# A nanobody against Coemansia dihydrodipicolinate synthase

The target is dihydrodipicolinate synthase from Coemansia, possibly a single domain of it: MECIYHEQRSPQIRYKSWTKRELSKYTGSDNGPILIAVKGKVYDVSLGRGFYGTGCAYNVFAGRDASRLLATQSFDDGMTEAELDAPIDSLQDLTDEDLESLDAYVGLFTVKYQCVGDLIED

The starting binder is a nanobody (VHH): QVQLQESGGGLVQAGDSLRLSCTTSGSISSLKIVGWFRQAPGEEREFGASINSDGLTMYADSVKGRFTISRDNAKNTVYLQMNSLKAEDTAVYYCAASTSSARYDVKDYDYWGQGTQVTVSS

The predicted pose of the binder on its target:
């Protein structure tokens, strides 16, 4: 299912292309917007602040390409400069089971959150 | 106030499967997250798996691919299906929950069950 583009009635976040470094600024700090990239699409998950906001359990995904963590159903220690400097994670080493999980989460995000663009290389 | 009751523990052999249940006294829909933790003798209580009210699941690396957490809101129950059990899975398994967001840290969970023993013989 294609990510649903919302019209200009979403005043905080415009639909656009996002680099990983641009995305990294949207971690929910100061009650700001929370963006997460999943399988190449960027979602505004601010309505889920109780999960993804500052100090909340899943803030580790905020401002990042969370595809690998969601596919493997795991947490890590957070965003790093090495991650931001690297190319977009190809996910080529994931098992079929991991990819199936990732697709389920794409479905969840598509239903619950507004897509605000695509993840691109610099 | 939320009360949690685990069941389904016991003695099994390596390679066997076992399903644990955690029944909540109130509506499970009020819980943001439900998790399973485990504690082996002489060890600290460690995270095993969690499921949030969005259906997002997370697993510790040591159980990923072998354990599956699920919830049945109609029965106010969370399950932990444990397959391919190993001797190192021997522990007391605790159900825990929070009405706010929680990560994998024990201190973030407000409600705890009494625990159920799982013993895996080699």
């Amino acid at each position: 299912m294609e990510c649903i583009y919302h019209e200009q009635r979403s005043p905080q976040i415009r639909y656009k292309s996002w680099t990983k470094r641009e995305l990294s600024k949207y971690t929910g700090s100061d009650n700001g917007p929370i963006l997460i990239a999943v399988k190449g699409k960027v979602y505004d998950v601010s309505l889920g602040r109780g999960f993804y906001g500052t100090g909340c359990a899943y803030n580790v995904f905020a401002g990042r390409d969370a595809s690998r963590l969601l596919a493997t159903q795991s947490f890590d220690d957070g965003m790093t400069e090495a991650e931001l400097d690297a190319p977009i994670d190809s996910l080529q080493d994931l098992t079929d089971e991991d990819l199936e999980s990732l697709d389920a989460y794409v479905g969840l995000f598509t239903v619950k959150y507004q897509c605000v663009g695509d993840l691109i290389e610099d | 106030q939320v009360q949690l009751q685990e069941s389904g523990g016991g003695l099994v052999q390596a390679g066997d499967s076992l399903r644990l249940s955690c029944t909540t006294s109130g509506s499970i829909s009020s819980l943001k997250i439900v998790g399973w933790f485990r504690q082996a003798p002489g060890e600290e209580r460690e995270f095993g798996a969690s499921i949030n009210s969005d259906g997002l699941t997370m697993y510790a690396d040591s159980v990923k691919g072998r354990f599956t957490i699920s919830r049945d809101n109609a029965k106010n129950t969370v399950y932990l299906q444990m397959n391919s059990l190993k001797a190192e899975d021997t522990a007391v398994y605790y159900c825990a929950a929070s009405t706010s967001s929680a990560r994998y840290d024990v201190k973030d969970y407000d409600y705890w069950g009494q625990g159920t023993q799982v013993t895996v013989s080699s």

Residues are numbered sequentially along each chain, without an antibody numbering scheme. All structures and effects on binding are computational predictions, not measurements.

The site is largely helical and rich in aromatic side chains, including the target's Phe51, Tyr58, Phe61, Phe75 and Tyr105. The nanobody meets it mainly through its second binding loop, CDR2. There Asn52, Leu56 and Met58 lie against the rings, Asp54 forms a salt bridge with target Lys112, and Tyr59 pairs backbone to backbone with target Gln73. From CDR1, Lys32 rests on target Phe51, while CDR3 reaches target Cys56, Ala57 and Phe75.

Each trial makes one or two swaps in the working design, the best sequence up to that point, and is judged against it.

## CDR2 and the aromatic patch

The first trial is T57R, which would seem to leave predicted affinity higher. In CDR2, Thr57 hydrogen-bonds to target Gln73 and Tyr105, whereas arginine keeps only the backbone bond to Tyr105. Next door, binder Met58 gains contact with target Tyr58. The benefit may come from this better seating or from the added positive charge, since the arginine's own contacts do not explain it. Arg57 enters the working design.

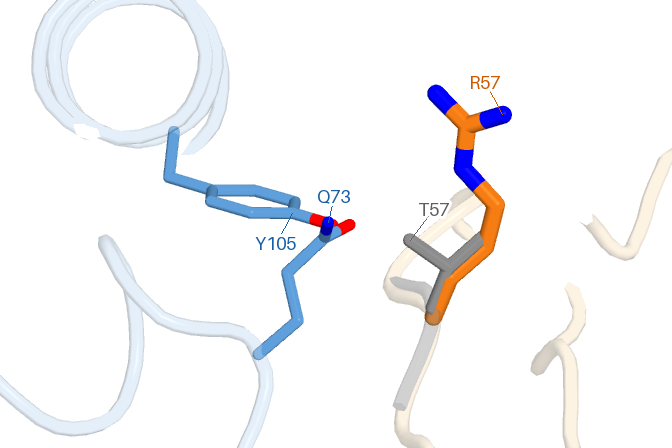
T57R beside target Gln73 and Tyr105, with the old side chain in gray, the new one in orange and target residues in blue. These views use one predicted model apiece and draw its polar contacts as dashes; the discussion ignores those that don't recur across predictions.

With I33T/N52D, affinity is expected to fall sharply. Ile33 in CDR1 only grazes target Tyr58, while Asn52 in CDR2 lies against both Phe51 and Tyr58. The variant cannot be placed reliably, so its contacts are unknown. A carboxylate would plausibly be costly to strip of water between aromatic rings, but the swap at 33 may share the blame.

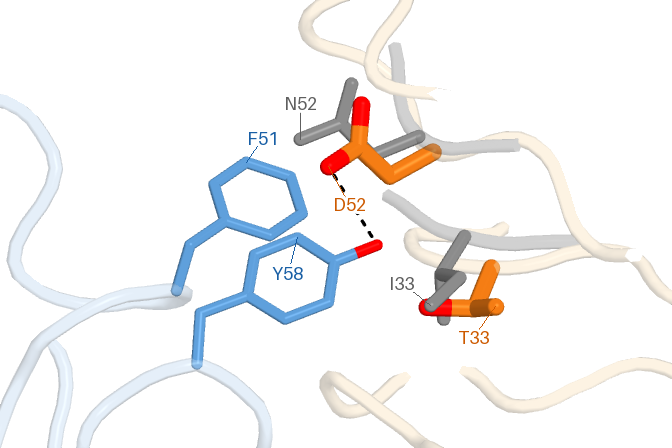
I33T/N52D, with target Phe51 and Tyr58.

Applied to the working design, R57V is predicted to disfavor binding. Valine preserves the backbone hydrogen bond to target Tyr105 and adds contact with Gln73. That extra packing apparently does not replace what the long, charged arginine offers, and Arg57 stays.

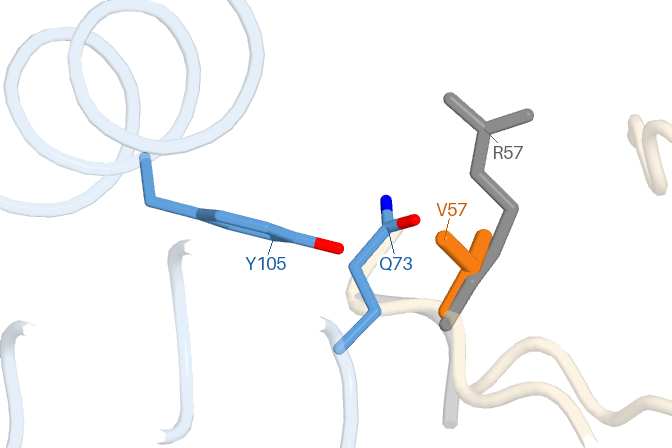
R57V, with target Gln73 and Tyr105.

The L56G/A102L variant is predicted to bind far less strongly. Leu56 in CDR2 sits among target Tyr58, Leu70 and Tyr105, while Ala102 in CDR3 merely brushes target Ala57. No dependable binding arrangement emerges after the swaps. Glycine would leave a hydrophobic space empty and loosen the backbone, a likely cause, although the added bulk at 102 is not tested separately.

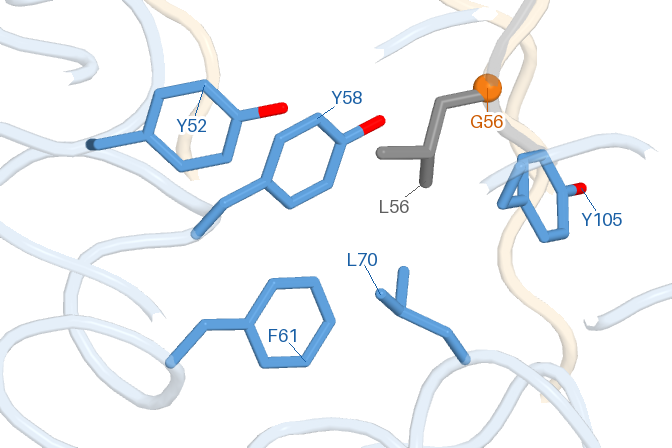
L56G laid onto the earlier design's pose, among target Tyr52, Tyr58, Phe61, Leu70 and Tyr105.

It would seem that R57T/A102P leaves computed affinity lower. The restored threonine keeps the backbone bond to target Tyr105 and adds a side-chain bond to it, while proline stays as marginal to target Ala57 as alanine is. Undoing the first trial could account for the loss, so the effect of proline remains uncertain.

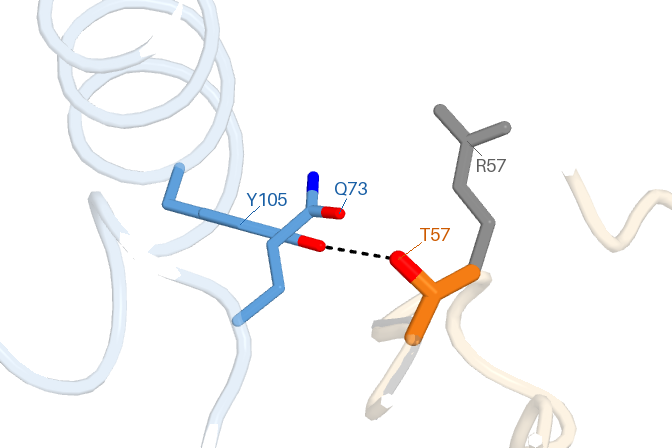
R57T, with target Gln73 and Tyr105.

With L56I/D108E, modelled affinity increases. Isoleucine retains the leucine's contacts with target Tyr58, Leu70 and Tyr105 and also reaches Tyr52 and Phe109. Binder Asp54 gains a hydrogen bond to target Tyr52 as well. Position 108 in CDR3 has no persistent contact with either acid in place, which suggests, without proving, that the differently branched side chain at 56 fits better. Both swaps are carried forward.

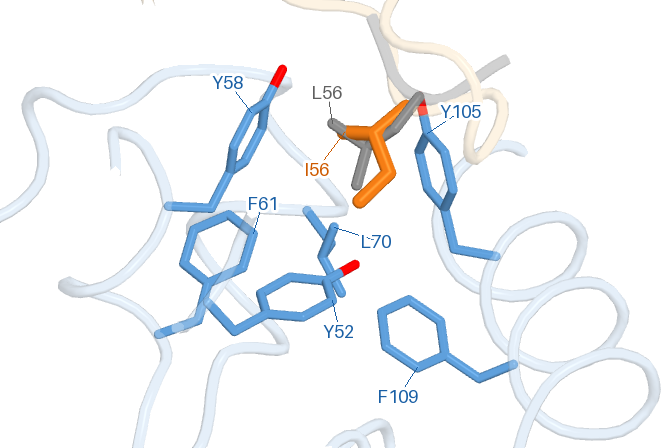
L56I among target Tyr52, Tyr58, Phe61, Leu70, Tyr105 and Phe109.

Made in this new working design, N52T is computed to disfavor binding strongly. By now Asn52 both lies against target Phe51 and Tyr58 and hydrogen-bonds to Tyr58. Threonine keeps the packing but loses the bond. Its hydroxyl sits closer to the backbone than the asparagine amide, so the position seems to need a polar group with the proper reach.

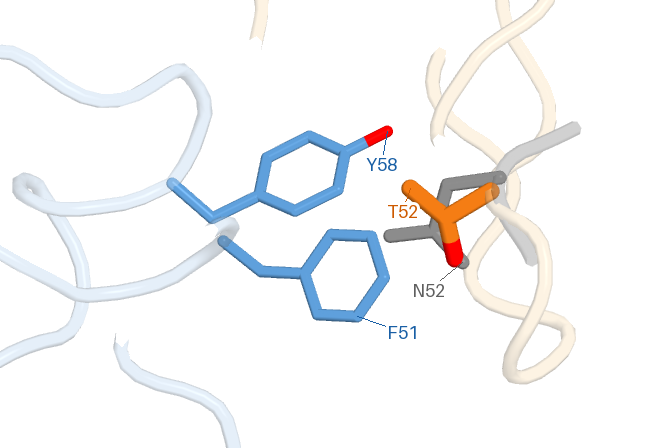
N52T, with target Phe51 and Tyr58.

## Around target Phe75 and Tyr105

The R103G variant is expected to bind more strongly. Arg103 in CDR3 leans on target Ala57 and Phe75, which glycine scarcely reaches, and binder Ile56 loses its contact with target Tyr52. The contacts therefore do not explain the gain. Glycine may let the loop adopt a more comfortable shape, or spare it the cost of immobilizing a side chain. Gly103 joins the working design.

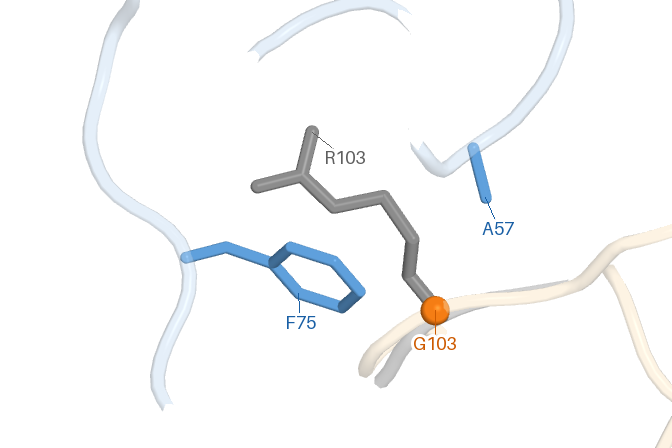
R103G, with target Ala57 and Phe75.

Y104K, at the next CDR3 position, appears to leave predicted affinity lower. Tyr104 rests against target Phe75 and hydrogen-bonds to its backbone. Lysine maintains the contact without the bond, and binder Ser101 comes away from target Phe51. A flexible chain seems an incomplete substitute for a rigid ring bearing a hydroxyl.

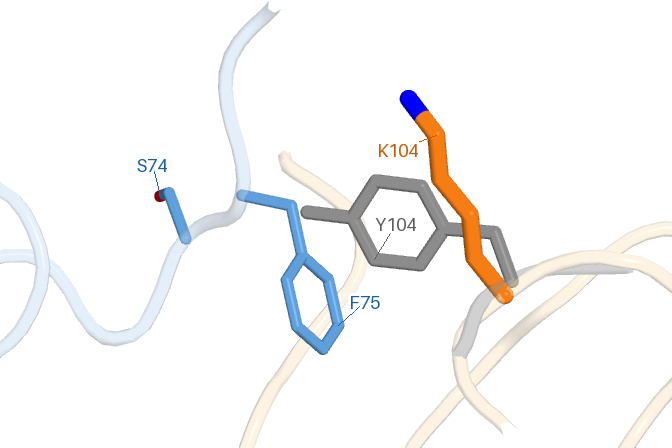
Y104K, with target Ser74 and Phe75.

In the event of R57H, affinity is expected to drop steeply. Histidine keeps the backbone bond to target Tyr105 and adds a side-chain bond to it. Elsewhere, binder Ile56 regains target Tyr52 and binder Ser101 loses target Phe51. These modest shifts hardly account for so large a fall. Histidine is mostly uncharged at neutral pH, so, like threonine and valine, it may lack the charge or length that suits this position.

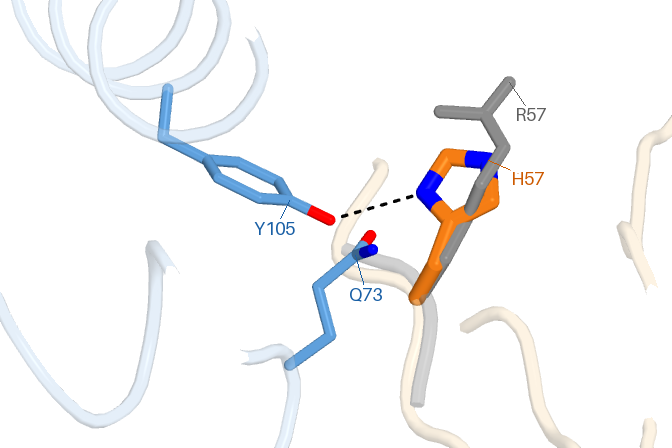
R57H, with target Gln73 and Tyr105.

Applied to the working design, G103R/Y104G heavily disfavors predicted binding. Arginine recovers its contacts with target Ala57 and Phe75, but glycine at 104 gives up the tyrosine's whole hold on Phe75. A new hydrogen bond from framework Lys64 to target Ser74 does not compensate. Reversing the earlier gain at 103 probably explains part of the loss, and removing the ring the rest.

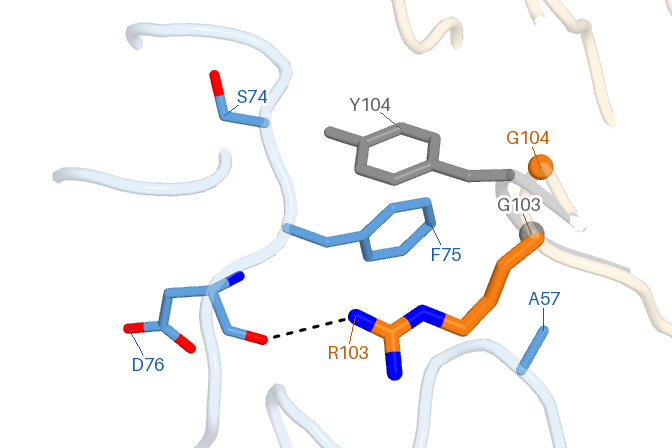
G103R/Y104G, with target Ala57, Ser74, Phe75 and Asp76.

The M58R/S100T variant is modelled as binding much less strongly. Met58 in CDR2 is surrounded by target Tyr58, Phe61, Gln73, Ser74 and Phe75, whereas Ser100 in CDR3 makes no lasting contact. The variant finds no convincing position on the target. The likelier cause is the charged guanidinium group entering a space that suits a pliable, nonpolar methionine, though the swaps are not separated.

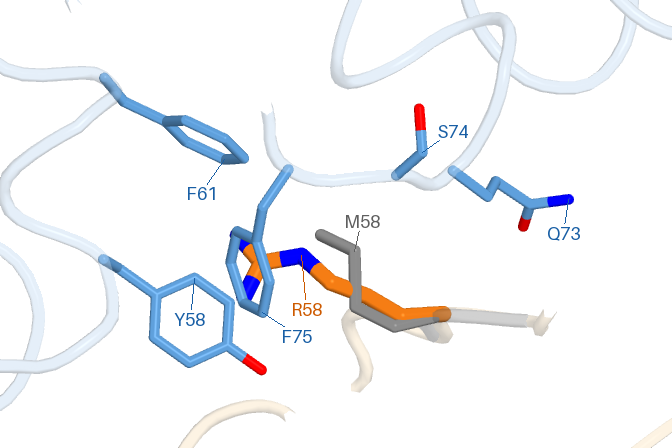
M58R laid onto the earlier design's pose, among target Tyr58, Phe61, Gln73, Ser74 and Phe75.

## Around target Phe51 and Gln73

It would seem that K32L leaves computed affinity far lower. Both side chains at this CDR1 position touch target Phe51, and the differences appear among the neighbors. Binder Asn52 loses its hydrogen bond to target Tyr58, and binder Ser101 loses both its contact with Phe51 and its bond to the backbone of target Ala57. The unbranched lysine may help the loops sit together in a way that leucine disturbs.

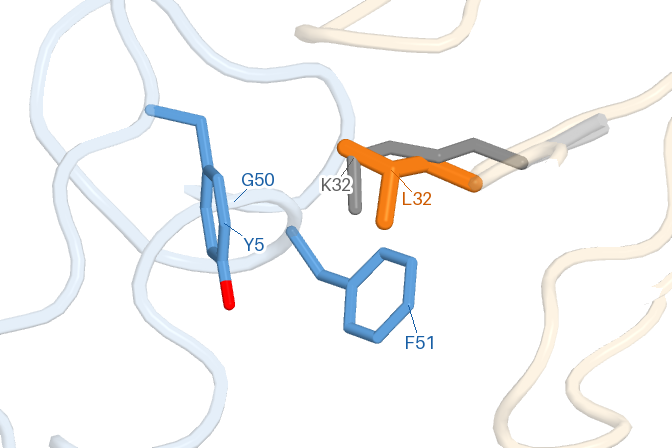
K32L, with target Tyr5, Gly50 and Phe51.

With N52D/Y59L, affinity is predicted to decrease greatly. The swaps replace the amide that bonds to target Tyr58 and the ring that lies on target Gln73, and the resulting complex is too uncertain to read. Both variants carrying Asp52 thus behave alike. This fits a penalty for charge beside Phe51 and Tyr58, but each carries a second swap.

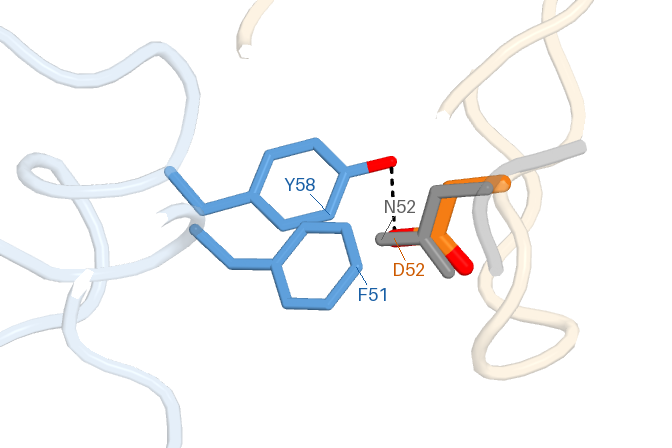
N52D, with target Phe51 and Tyr58.

Introduced together, R57N/Y59M strongly disfavor modelled binding. The backbone bonds to target Tyr105 and Gln73 survive, and methionine still lies against Gln73. Binder Ile56 gains contact with target Tyr52 and binder Lys64 bonds to target Ser74, while binder Ser101 loses Phe51. Little here explains the size of the fall, which may reflect the missing charge at 57, the missing ring at 59, or both.

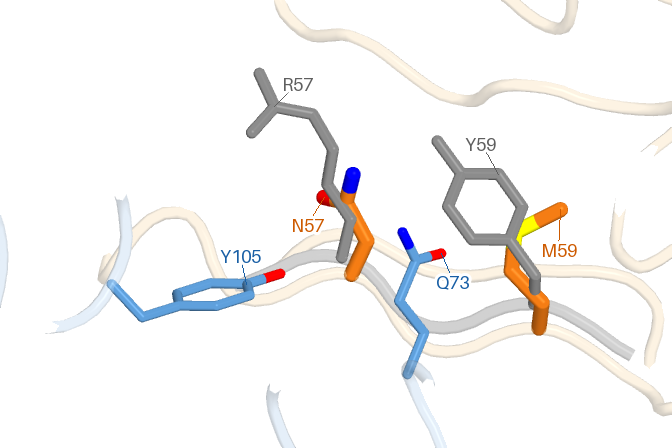
R57N/Y59M, with target Gln73 and Tyr105.

The S53A/G103D variant is expected to bind far more weakly. In CDR2, Ser53 only skims target Phe51, whereas alanine settles against it and makes a backbone hydrogen bond to target Lys112. Binder Asp54 also gains packing with target Tyr113. In CDR3, aspartate presses on target Ala57, and binder Ser101 loses its hold on both Phe51 and the Ala57 backbone. The disturbance in CDR3 plausibly outweighs the new CDR2 contacts, though neither swap is tried alone.

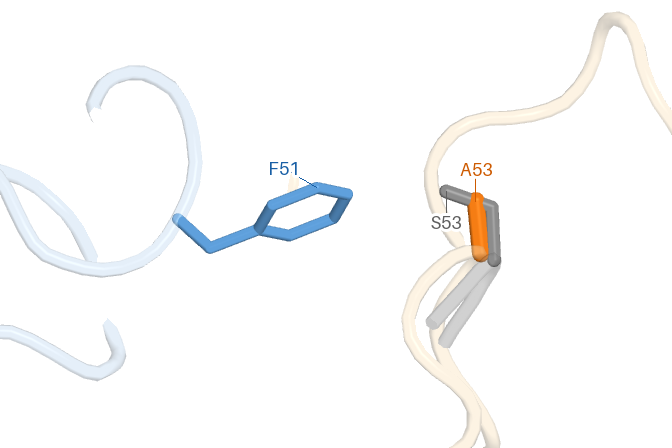
S53A, with target Phe51.

D54E/S101T would seem to leave predicted affinity higher. Glutamate, one methylene longer, preserves the aspartate's contact with target Phe51, its salt bridge to Lys112 and its hydrogen bond to Tyr113. It also lies against target Tyr52 and Tyr113 and restores a bond to Tyr52 that Asp54 no longer makes. In CDR3, threonine keeps the serine's contact with Phe51 and its bond to the Ala57 backbone, giving up a bond to target Gly50 while gaining contact with Tyr58. Binder Lys32 now touches Gly50. Each swap adds a little carbon near aromatic rings while retaining its polar group, so either may contribute, and both are kept.

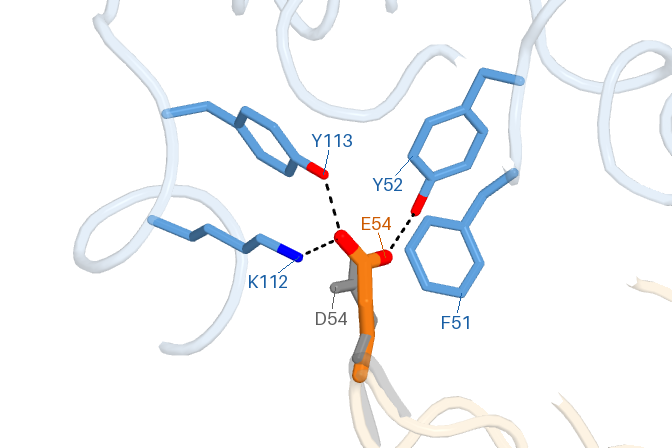
D54E, with target Phe51, Tyr52, Lys112 and Tyr113.

In the event of Y59A/G103F, affinity is expected to fall a long way. Alanine loses the backbone pairing with target Gln73 and most of the contact, while phenylalanine lies against target Ala57 and Phe75, which glycine hardly meets. Binder Ile56 shifts from target Phe109 to Tyr52 and Phe61. Binder Lys64 trades packing with target Thr72 for a bond to Ser74, and binder Lys32 leaves Gly50. Such scattered changes suggest that the nanobody is reseated, through lost support at 59, added bulk at 103, or both. Neither swap is kept.

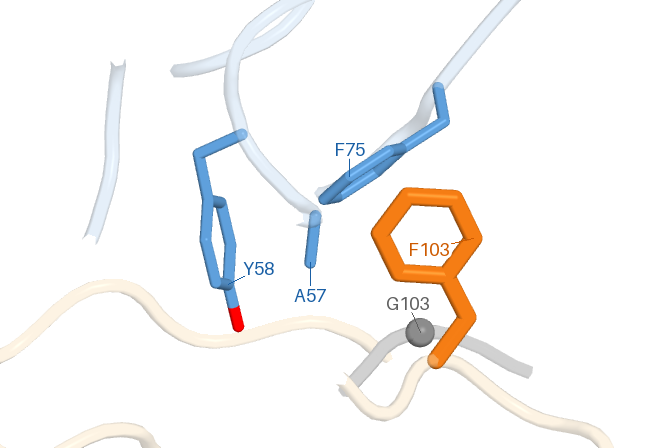
G103F, with target Ala57, Tyr58 and Phe75.

## The interface as a whole

The best design carries D54E/L56I/T57R/S101T/R103G/D108E. It is predicted to bind far better than the starting nanobody, and its interface is modelled with confidence.

Its sequence is: QVQLQESGGGLVQAGDSLRLSCTTSGSISSLKIVGWFRQAPGEEREFGASINSEGIRMYADSVKGRFTISRDNAKNTVYLQMNSLKAEDTAVYYCAASTSTAGYDVKEYDYWGQGTQVTVSS

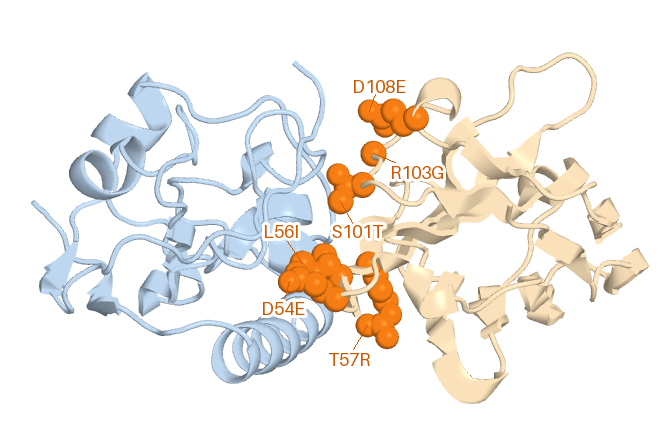
The whole final complex, with the target in pale blue, the binder in pale orange and the side chains that differ from the start as orange spheres.

The predictions favor a binder whose CDR2 carries the interface. Nonpolar side chains at 56 and 58, here isoleucine and methionine, fit among the target's rings. Position 52 is best served by a neutral asparagine that bonds to target Tyr58. An acid at 54 pairs with target Lys112, and glutamate also lies against Tyr52 and Tyr113. Arginine is the preferred residue among those tried at 57, although its only evident bond is a backbone one, and Tyr59 holds target Gln73.

Around this core, the predictions favor lysine at 32, a small hydroxyl-bearing residue at 101 for the target's Ala57 backbone, glycine at 103, and tyrosine at 104 to meet target Phe75 with both ring and hydroxyl. Framework Lys64, never swapped, touches target Thr72 and forms a salt bridge with Asp98.

Single swaps argue against leucine at 32, threonine at 52, valine or histidine at 57, arginine at 103 and lysine at 104. Paired swaps argue, less directly, against charge at 52 or 58, glycine at 56 or 104, other side chains at 103, and removal of the ring at 59. Added contact alone is a poor guide on this target, since several variants make new contacts and are still predicted to bind less well.